# Side-chain chemistry at the interface of a minibinder and a Post-SET domain-containing protein

A surface that mixes nonpolar side chains with charges and exposed backbone poses a chemical problem: a binder must cover the greasy parts while compensating any polar group it deprives of water. The target here, a Post-SET domain-containing protein from Actinomycetota, presented such a surface across helices, strands and loops. The starting design was a helical minibinder of 77 residues. All structures and outcomes described here were computed, and none was measured.

Target sequence: MSNDVSELQERAGENESRYRNLNERMEPHNAVHVWVDPPMPDWVCECASTECMNPVRLTLAEYEAVRAEATHFFVVPGDDHLSLAVEHVIERHERYWVVQKIGEAAEVSEELDPRS

Starting design: QPLSQAEIVRRFRRAMREAARAAREIERSGKESPSSRAYLSMALFAEAQYEKSGGRPPLSLLERAERARRELERLLQ

Co-folded model of the target and the binder:
């Protein structure tokens, strides 16, 4: 199957774009609230795993910084949340890592970006 | 450490119950509380986590939770 890697990259980009859409649905409600206790909202981990149920905590400013680039996504820290065939880690924070999609996964992520 | 599936379900049910309570309080008082938007955010997060997992709560719970979330969302317009 000559296109197996390409299919994996497309599916990974589609999955993580779907989770980005869930977070984007929450964003307007999170943005209008003053976060004191808790100090920031929970967001859906944007890793490709459909079994990941862990929340990720980002302030609104941190969330918007990730959304500024269509190929950037955030995940729970840890190698278990990475798909190194389709992404690499570009930032490591205590509460979350930022990954950048590469190859066809990046192209899919750009096509599906609700902000473009 | 990741939350267990059972704990996530429990948090989903709590979030929906609090959203319904918040909606009833707004209807009774005619005013939203400062915490009402946090409850809406928690309800939306719980729905998103269920959707990500490919699982759905039992149909009767899902119908009640969506009604409570939609009503709170409408009242906060």
């Amino acid at each position: 199957m000559s296109n197996d890697v390409s299919e994996l990259q497309e599916r990974a980009g589609e999955n993580e774009s779907r989770y980005r859409n869930l977070n984007e649905r929450m964003e307007p409600h999170n943005a209008v609230h003053v976060w004191v206790d808790p100090p920031m909202p929970d967001w859906v981990c944007e890793c490709a795993s459909t079994e990941c149920m862990n929340p990720v905590r980002l302030t609104l400013a941190e969330y918007e910084a990730v959304r500024a680039e269509a190929t950037h996504f955030f995940v729970v820290p840890g190698d278990d949340h990475l798909s190194l065939a389709v992404e690499h880690v570009i930032e490591r924070h205590e509460r979350y890592w930022v990954v950048q999609k590469i190859g066809e996964a990046a192209e899919v992520s750009e096509e599906l970006d609700p902000r473009s | 450490q990741p939350l267990s599936q059972a704990e996530i379900v429990r948090r989903f049910r709590r979030a929906m119950r609090e959203a319904a309570r918040a909606a009833r309080e707004i209807e009774r008082s005619g005013k939203e509380s400062p915490s009402s938007r946090a409850y809406l955010s928690m309800a939306l997060f719980a729905e998103a986590q269920y959707e990500k997992s490919g699982g759905r709560p039992p149909l009767s719970l899902l119908e009640r939770a969506e009604r409570a979330r939609r009503e709170l969302e409408r009242l906060l317009q």

Each mutant was made from, and compared with, the best design so far.

## Arg37 to His and Leu40 to Lys

Changing Arg37 to His and Leu40 to Lys, both in the binder's second helix, was predicted to make little difference. His37 kept the arginine's contact with target Val32 and added a hydrogen bond to target His29. Lys40 lay against that histidine as leucine had, perhaps using its methylene chain. The starting design was retained.

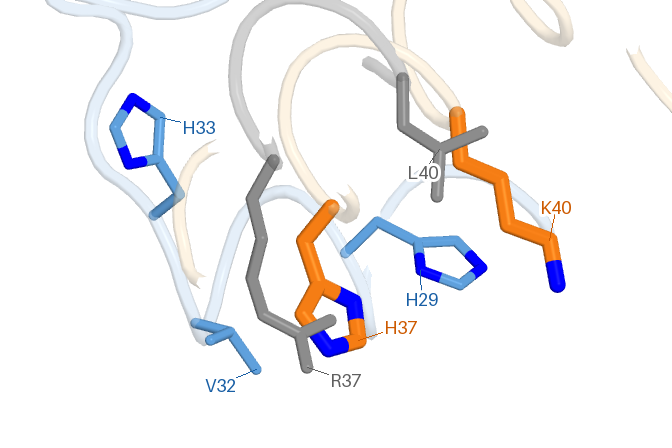
Arg37 to His and Leu40 to Lys, with old side chains in gray, new ones in orange, and target His29, Val32 and His33 in blue. In every panel, a dashed line is a polar contact in that particular model; the text counts only contacts that most of the models share.

## Leu61 to Val

Leu61 to Val, in the third helix, came out ahead in the prediction and was carried forward. The leucine had made no consistent target contact, and valine only grazed target Met53. Binder Pro58 now met that methionine while Ile8 left it, and binder Lys52 reached target Thr50. The smaller residue may therefore have acted indirectly, letting the binder settle differently.

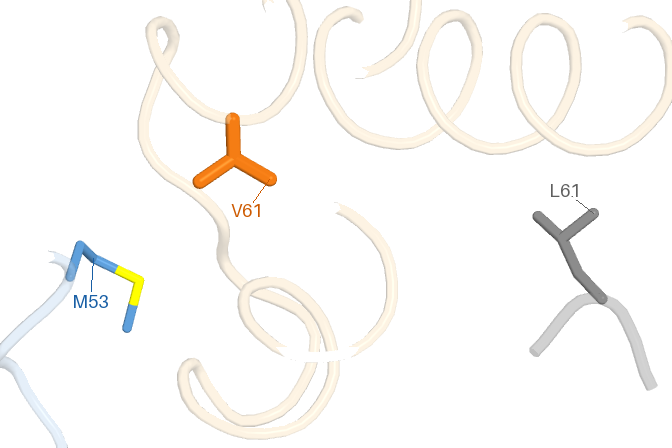
Leu61 to Val beside target Met53, with the old binder superimposed on the new pose.

## Gln49 to Met

Gln49 to Met, in the second helix, left predicted affinity essentially unchanged and was not kept. Glutamine had rested on target Met53 and hydrogen-bonded to its backbone. Methionine gave up the bond but touched target Val44 as well as Met53, so the added nonpolar contact may have roughly repaid the loss.

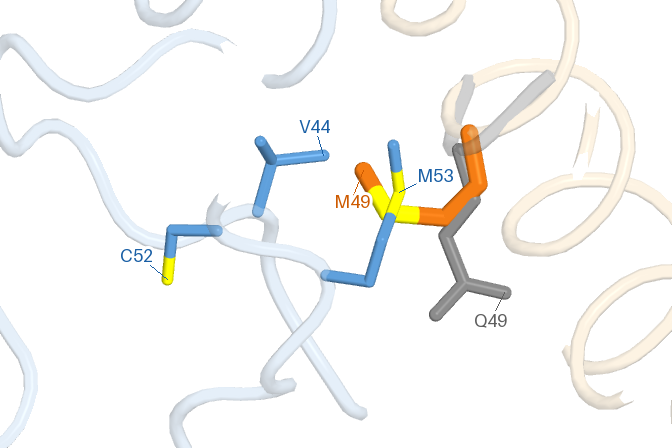
Gln49 to Met with target Val44, Cys52 and Met53.

## Lys52 to Gln

When Lys52 was changed to Gln in the second helix, predicted affinity fell sharply. Lysine had lain against target Tyr19, Val44, Thr50 and Met53, donating hydrogen bonds to the backbone of target Cys45 and Cys52. The mutant could not be placed reliably on the target. Shorter and neutral, glutamine probably could not replace an ammonium group held among backbone carbonyls.

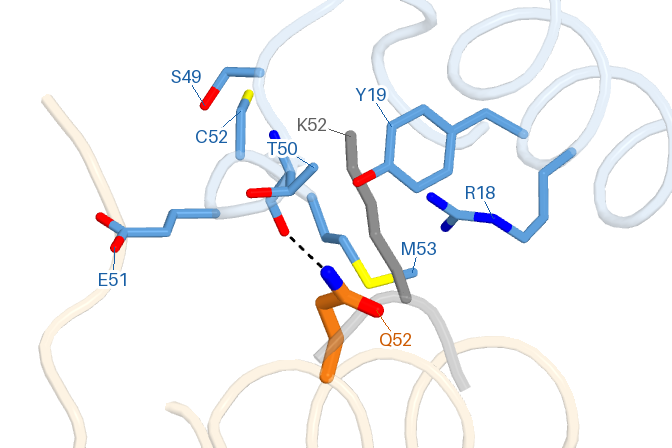
Lys52 to Gln near target Tyr19, Thr50, Cys52 and Met53.

## Ala38 to Val and Gln49 to Tyr

Together, Ala38 to Val and Gln49 to Tyr were computed to be strongly unfavorable. These second-helix residues had contacted target Trp35 and Met53, respectively, and no trustworthy complex emerged after their replacement. Valine's low helix propensity or tyrosine's bulk could have been responsible, but the pair did not separate the two.

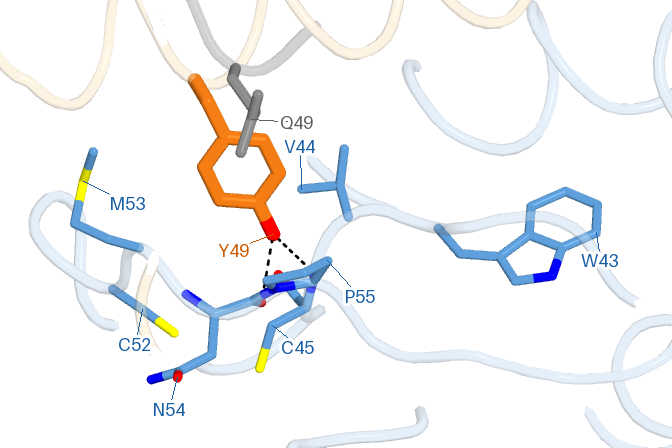
Gln49 to Tyr near target Val44, Cys52 and Met53.

## Pro34 to Leu and Phe45 to Tyr

The mutant combining Pro34 to Leu with Phe45 to Tyr, both in the second helix, came out behind in the prediction. Leu34 made fuller contact with target Val34, while binder Arg37 lost target His33. Tyr45 kept all of phenylalanine's target partners: Met26, Asp42, Trp43, Val44 and Pro55. Burying a hydroxyl without a new hydrogen bond may have been costly, although the contacts did not establish a cause.

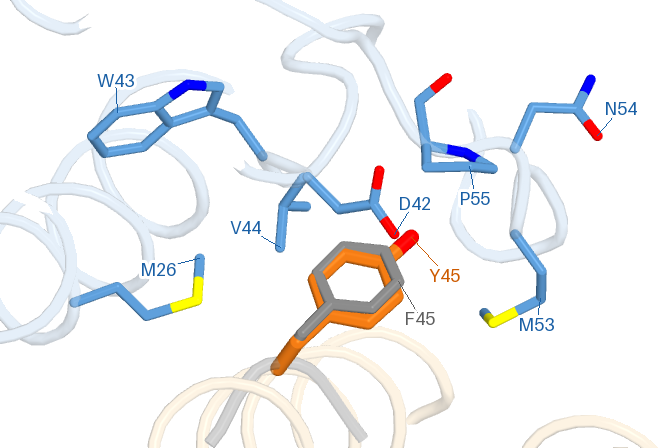
Phe45 to Tyr among target Met26, Asp42, Trp43, Val44 and Pro55.

## Gln49 to Leu

Predicted affinity rose markedly with Gln49 to Leu, and this mutant became the best design so far. Leucine stayed against target Met53 without glutamine's backbone hydrogen bond. Nearby, binder Lys52 exchanged its bond to the backbone of target Cys45 for one to Ser49 and left target Val44 and Met53.

These contacts alone did not explain so large a gain. Because methionine had brought no benefit, nonpolar character was apparently insufficient, and leucine's branched, less flexible shape may have fitted better.

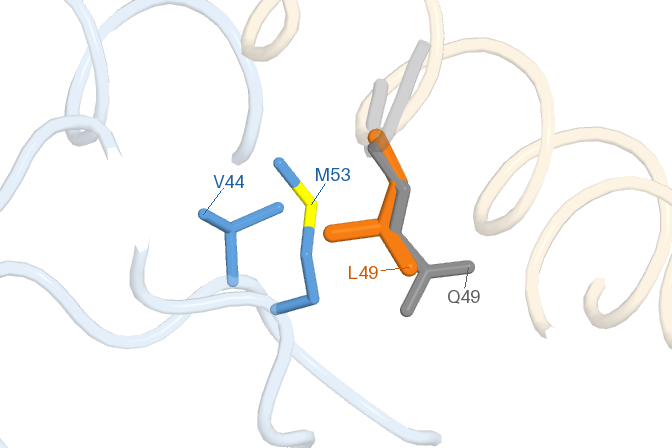
Gln49 to Leu with target Val44 and Met53.

## Arg37 to Gln and Phe45 to Leu

The pairing of Arg37 to Gln with Phe45 to Leu was predicted to be helpful, and both mutations were carried forward. Where arginine had touched target Val32, Gln37 lay against target His33 and hydrogen-bonded to it. Leu45 kept the ring's partners except target Pro55. Elsewhere, binder Leu44 gained target Met26, binder Leu49 gained target Val44, and binder Lys52 recovered its bond to target Cys45. The helix may have seated more closely, but neither mutation could be credited alone.

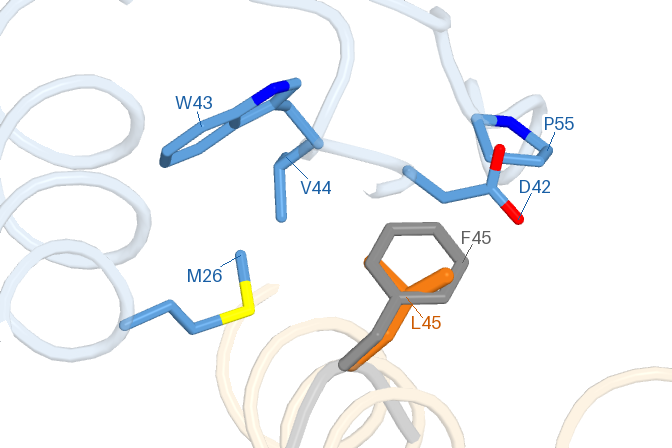
Phe45 to Leu among target Met26, Asp42, Trp43, Val44 and Pro55.

## Leu49 to Lys

Leu49 to Lys was predicted to be very harmful. Leucine had covered target Val44 and Met53, whereas the lysine mutant had no dependable bound arrangement. A charge between these nonpolar side chains would probably have shed water with little compensation.

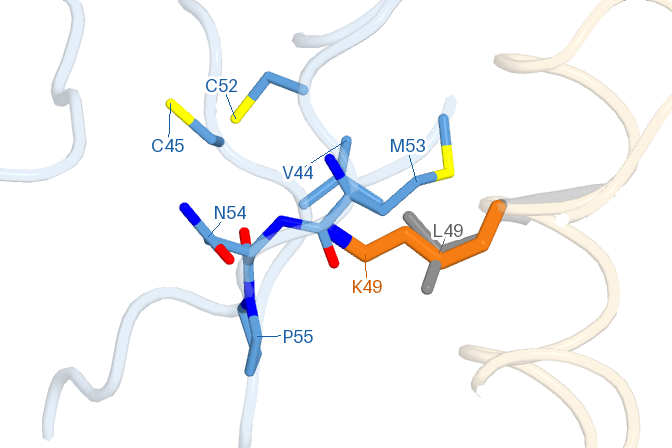
Leu49 to Lys near target Val44, Met53 and Pro55.

## Leu44 to Val and Val61 to Phe

With Leu44 to Val in the second helix and Val61 to Phe in the third, predicted affinity dropped steeply. Val44 of the binder still touched target Met26 and His29, and Phe61 still touched target Met53. However, the hydrogen bonds from binder Gln37 to target His33 and from binder Ser41 to target Asn30 disappeared. Shrinking one side chain while enlarging another may have tilted the binder.

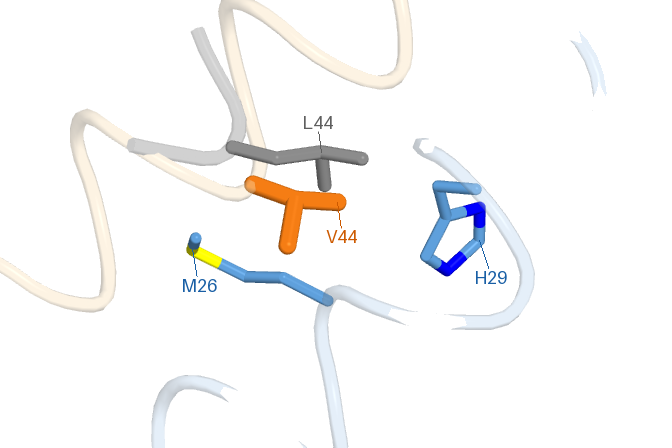
Leu44 to Val with target Met26 and His29.

## Leu45 to Arg and Arg64 to Asn

Leu45 to Arg, made with Arg64 to Asn in the third helix, came out far behind in the prediction. Arg45 reached target Pro55 but lost Trp43 and Val44, and it touched target Asp42 without forming a salt bridge. Asn64 gave up faint contacts with target Asp42 and Pro55. Placing a charge in a largely nonpolar patch was a plausible cost, though it was not tested alone.

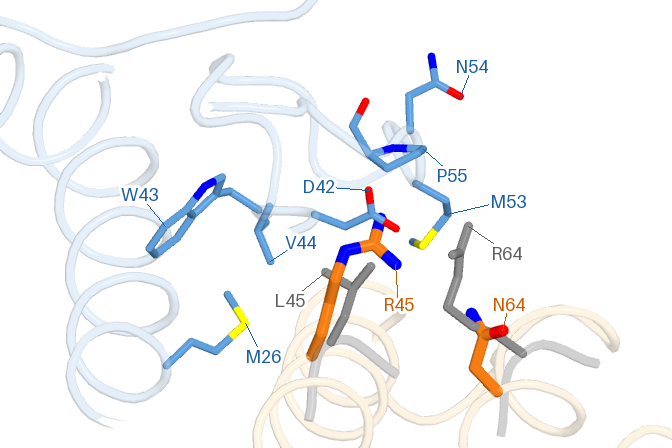
Leu45 to Arg and Arg64 to Asn near target Met26, Asp42, Trp43, Val44 and Pro55.

## Lys52 to Trp

Lys52 to Trp was computed to be highly unfavorable. In the best design so far, lysine hydrogen-bonded to the backbone of target Cys45, Ser49 and Cys52. With tryptophan, the binder's placement became uncertain. A rigid indole with a single donor presumably could not serve the same cluster of carbonyls.

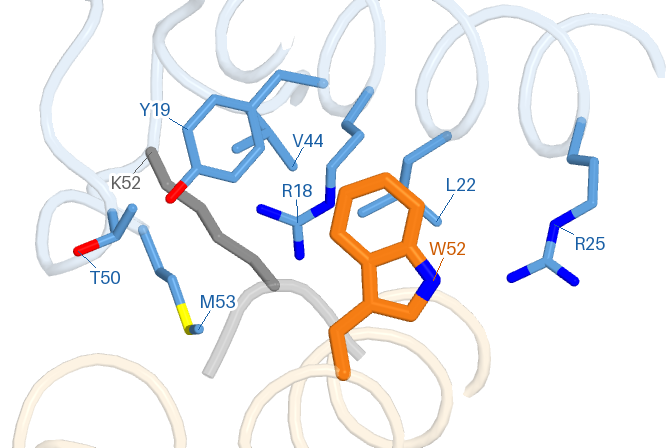
Lys52 to Trp near target Tyr19, Leu22, Val44 and Thr50.

## Leu49 to Tyr and Lys52 to Tyr

Changing both Leu49 and Lys52 to Tyr caused a large fall in predicted affinity. No credible complex was obtained, so the new contacts were unknown. Bulky phenols had replaced both the leucine on target Val44 and Met53 and the lysine bonded to the target backbone, and either change might have sufficed.

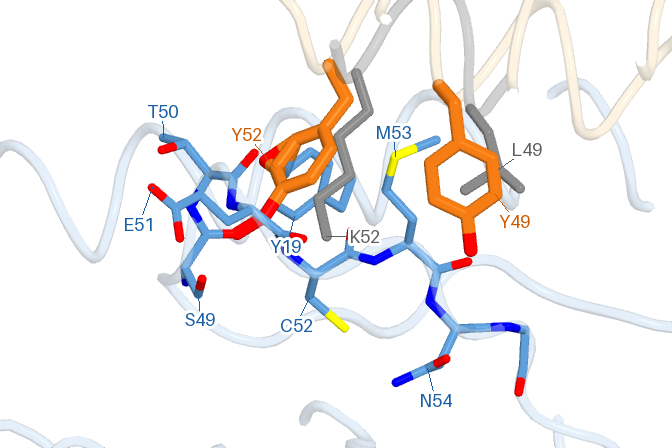
Leu49 to Tyr and Lys52 to Tyr near target Tyr19, Ser49, Cys52 and Met53.

## Leu44 to Val

On its own, Leu44 to Val was predicted to be harmful. Valine preserved the contacts with target Met26 and His29, yet binder Gln37 and Ser41 again lost their hydrogen bonds. The shorter, beta-branched residue thus seemed enough to disturb its neighbours along the helix. The greater loss in the earlier double mutant suggested that Phe61 had added a penalty.

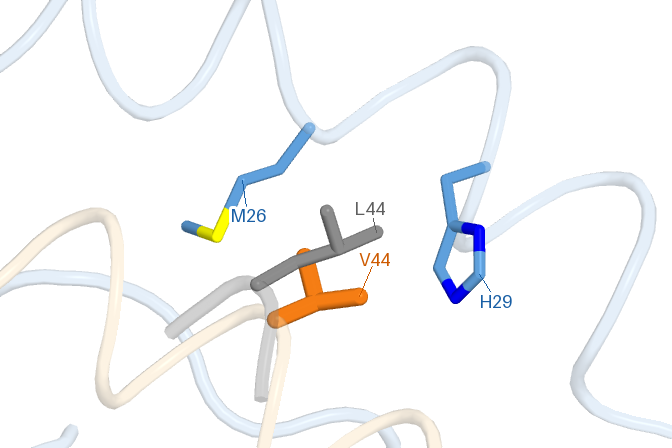
Leu44 to Val beside target Met26 and His29.

## Ala38 to Trp and Arg64 to Trp

Predicted affinity fell when Ala38 to Trp was combined with Arg64 to Trp. Trp38 added target Trp35 to alanine's contact with target Pro38, and Trp64 rested on target Pro55. Meanwhile, binder Ser41 and Lys52 lost their bonds to target Asn30 and Ser49, respectively. The large rings may have gained surface at the expense of polar geometry.

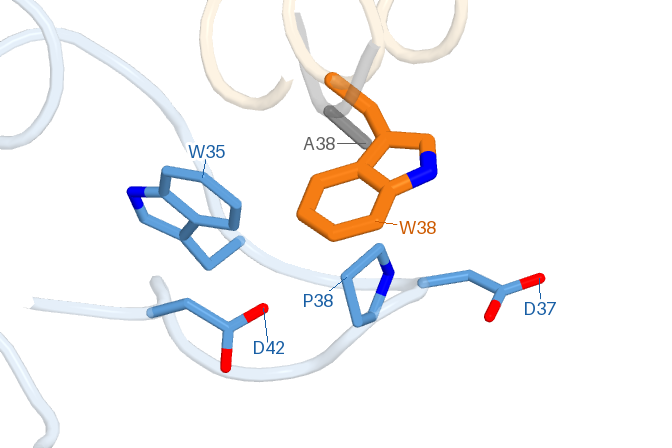
Ala38 to Trp with target Trp35, Asp37, Pro38 and Asp42.

## Gln37 to Leu and Leu45 to Trp

The combination of Gln37 to Leu and Leu45 to Trp finished far behind in the prediction. Leu37 touched target His33 but could not hydrogen-bond to it. Trp45 bonded to the backbone of target Trp43 and traded target Val44 for Pro55. Binder Ala48 lost target Met26, and binder Lys52 lost its bond to target Cys45, suggesting a displaced helix, although either mutation could have contributed.

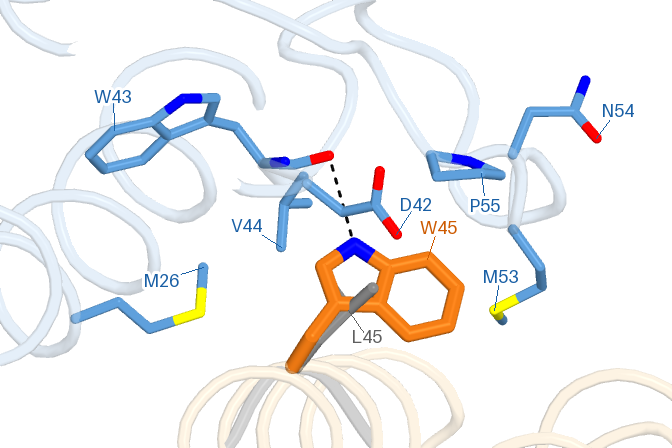
Leu45 to Trp among target Met26, Asp42, Trp43, Val44 and Pro55.

## Leu49 to Val

Leu49 to Val was computed to be very unfavorable. Valine retained target Met53 but no longer reached target Val44. Binder Leu44 also left target Met26, and the hydrogen bonds to target His33 and Ser49 were lost. Valine was probably too short to span this patch, as well as less suited to a helix.

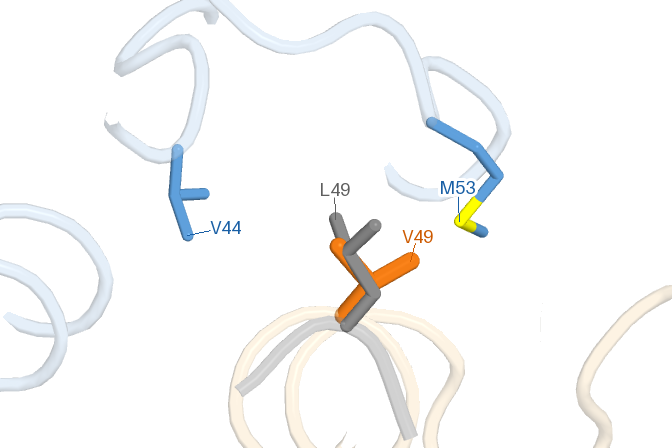
Leu49 to Val with target Val44 and Met53.

## The resulting design and what the predictions favored

The best design overall carried Arg37 to Gln, Phe45 to Leu, Gln49 to Leu and Leu61 to Val. It came out far ahead of the start in the prediction, and its interface was modelled with confidence.

Final design: QPLSQAEIVRRFRRAMREAARAAREIERSGKESPSSQAYLSMALLAEALYEKSGGRPPLSVLERAERARRELERLLQ

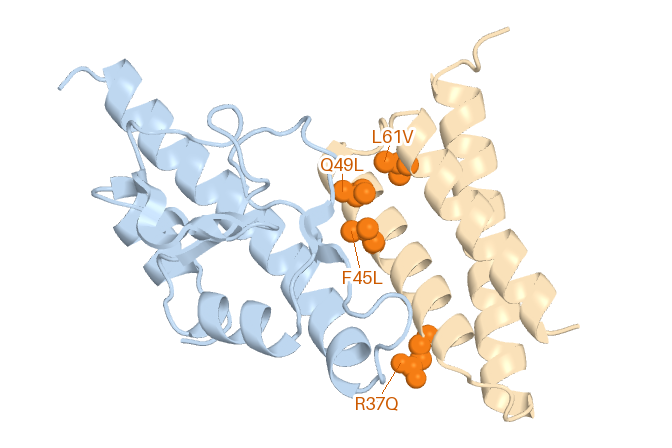
The whole final complex, with the target in pale blue, the binder in pale orange and the side chains that differ from the start as orange spheres.

The predictions favored an interface carried by the binder's second helix, with leucines at its centre. Leu44 covered target Met26 and His29, and Leu49 spanned target Val44 and Met53, both preferences being supported by single mutations. Leu45 lay between target Met26 and the strand bearing Trp43, although its support came only from paired mutations. In the third helix, the small Val61 was favored beside target Met53.

Hydrogen bonds flanked this core. On one side, the long, charged donor Lys52 engaged the target backbone, and no replacement tried was tolerated. On the other, polar Gln37 and Ser41 met target His33 and Asn30, though their separate contributions were untested. The predictions argued against valine at binder positions 44 and 49, lysine at 49 and loss of the lysine at 52. Less certainly, they also argued against tyrosine, tryptophan or arginine at 45, aromatic rings at 49 and 61, and added bulk at 38 and 64.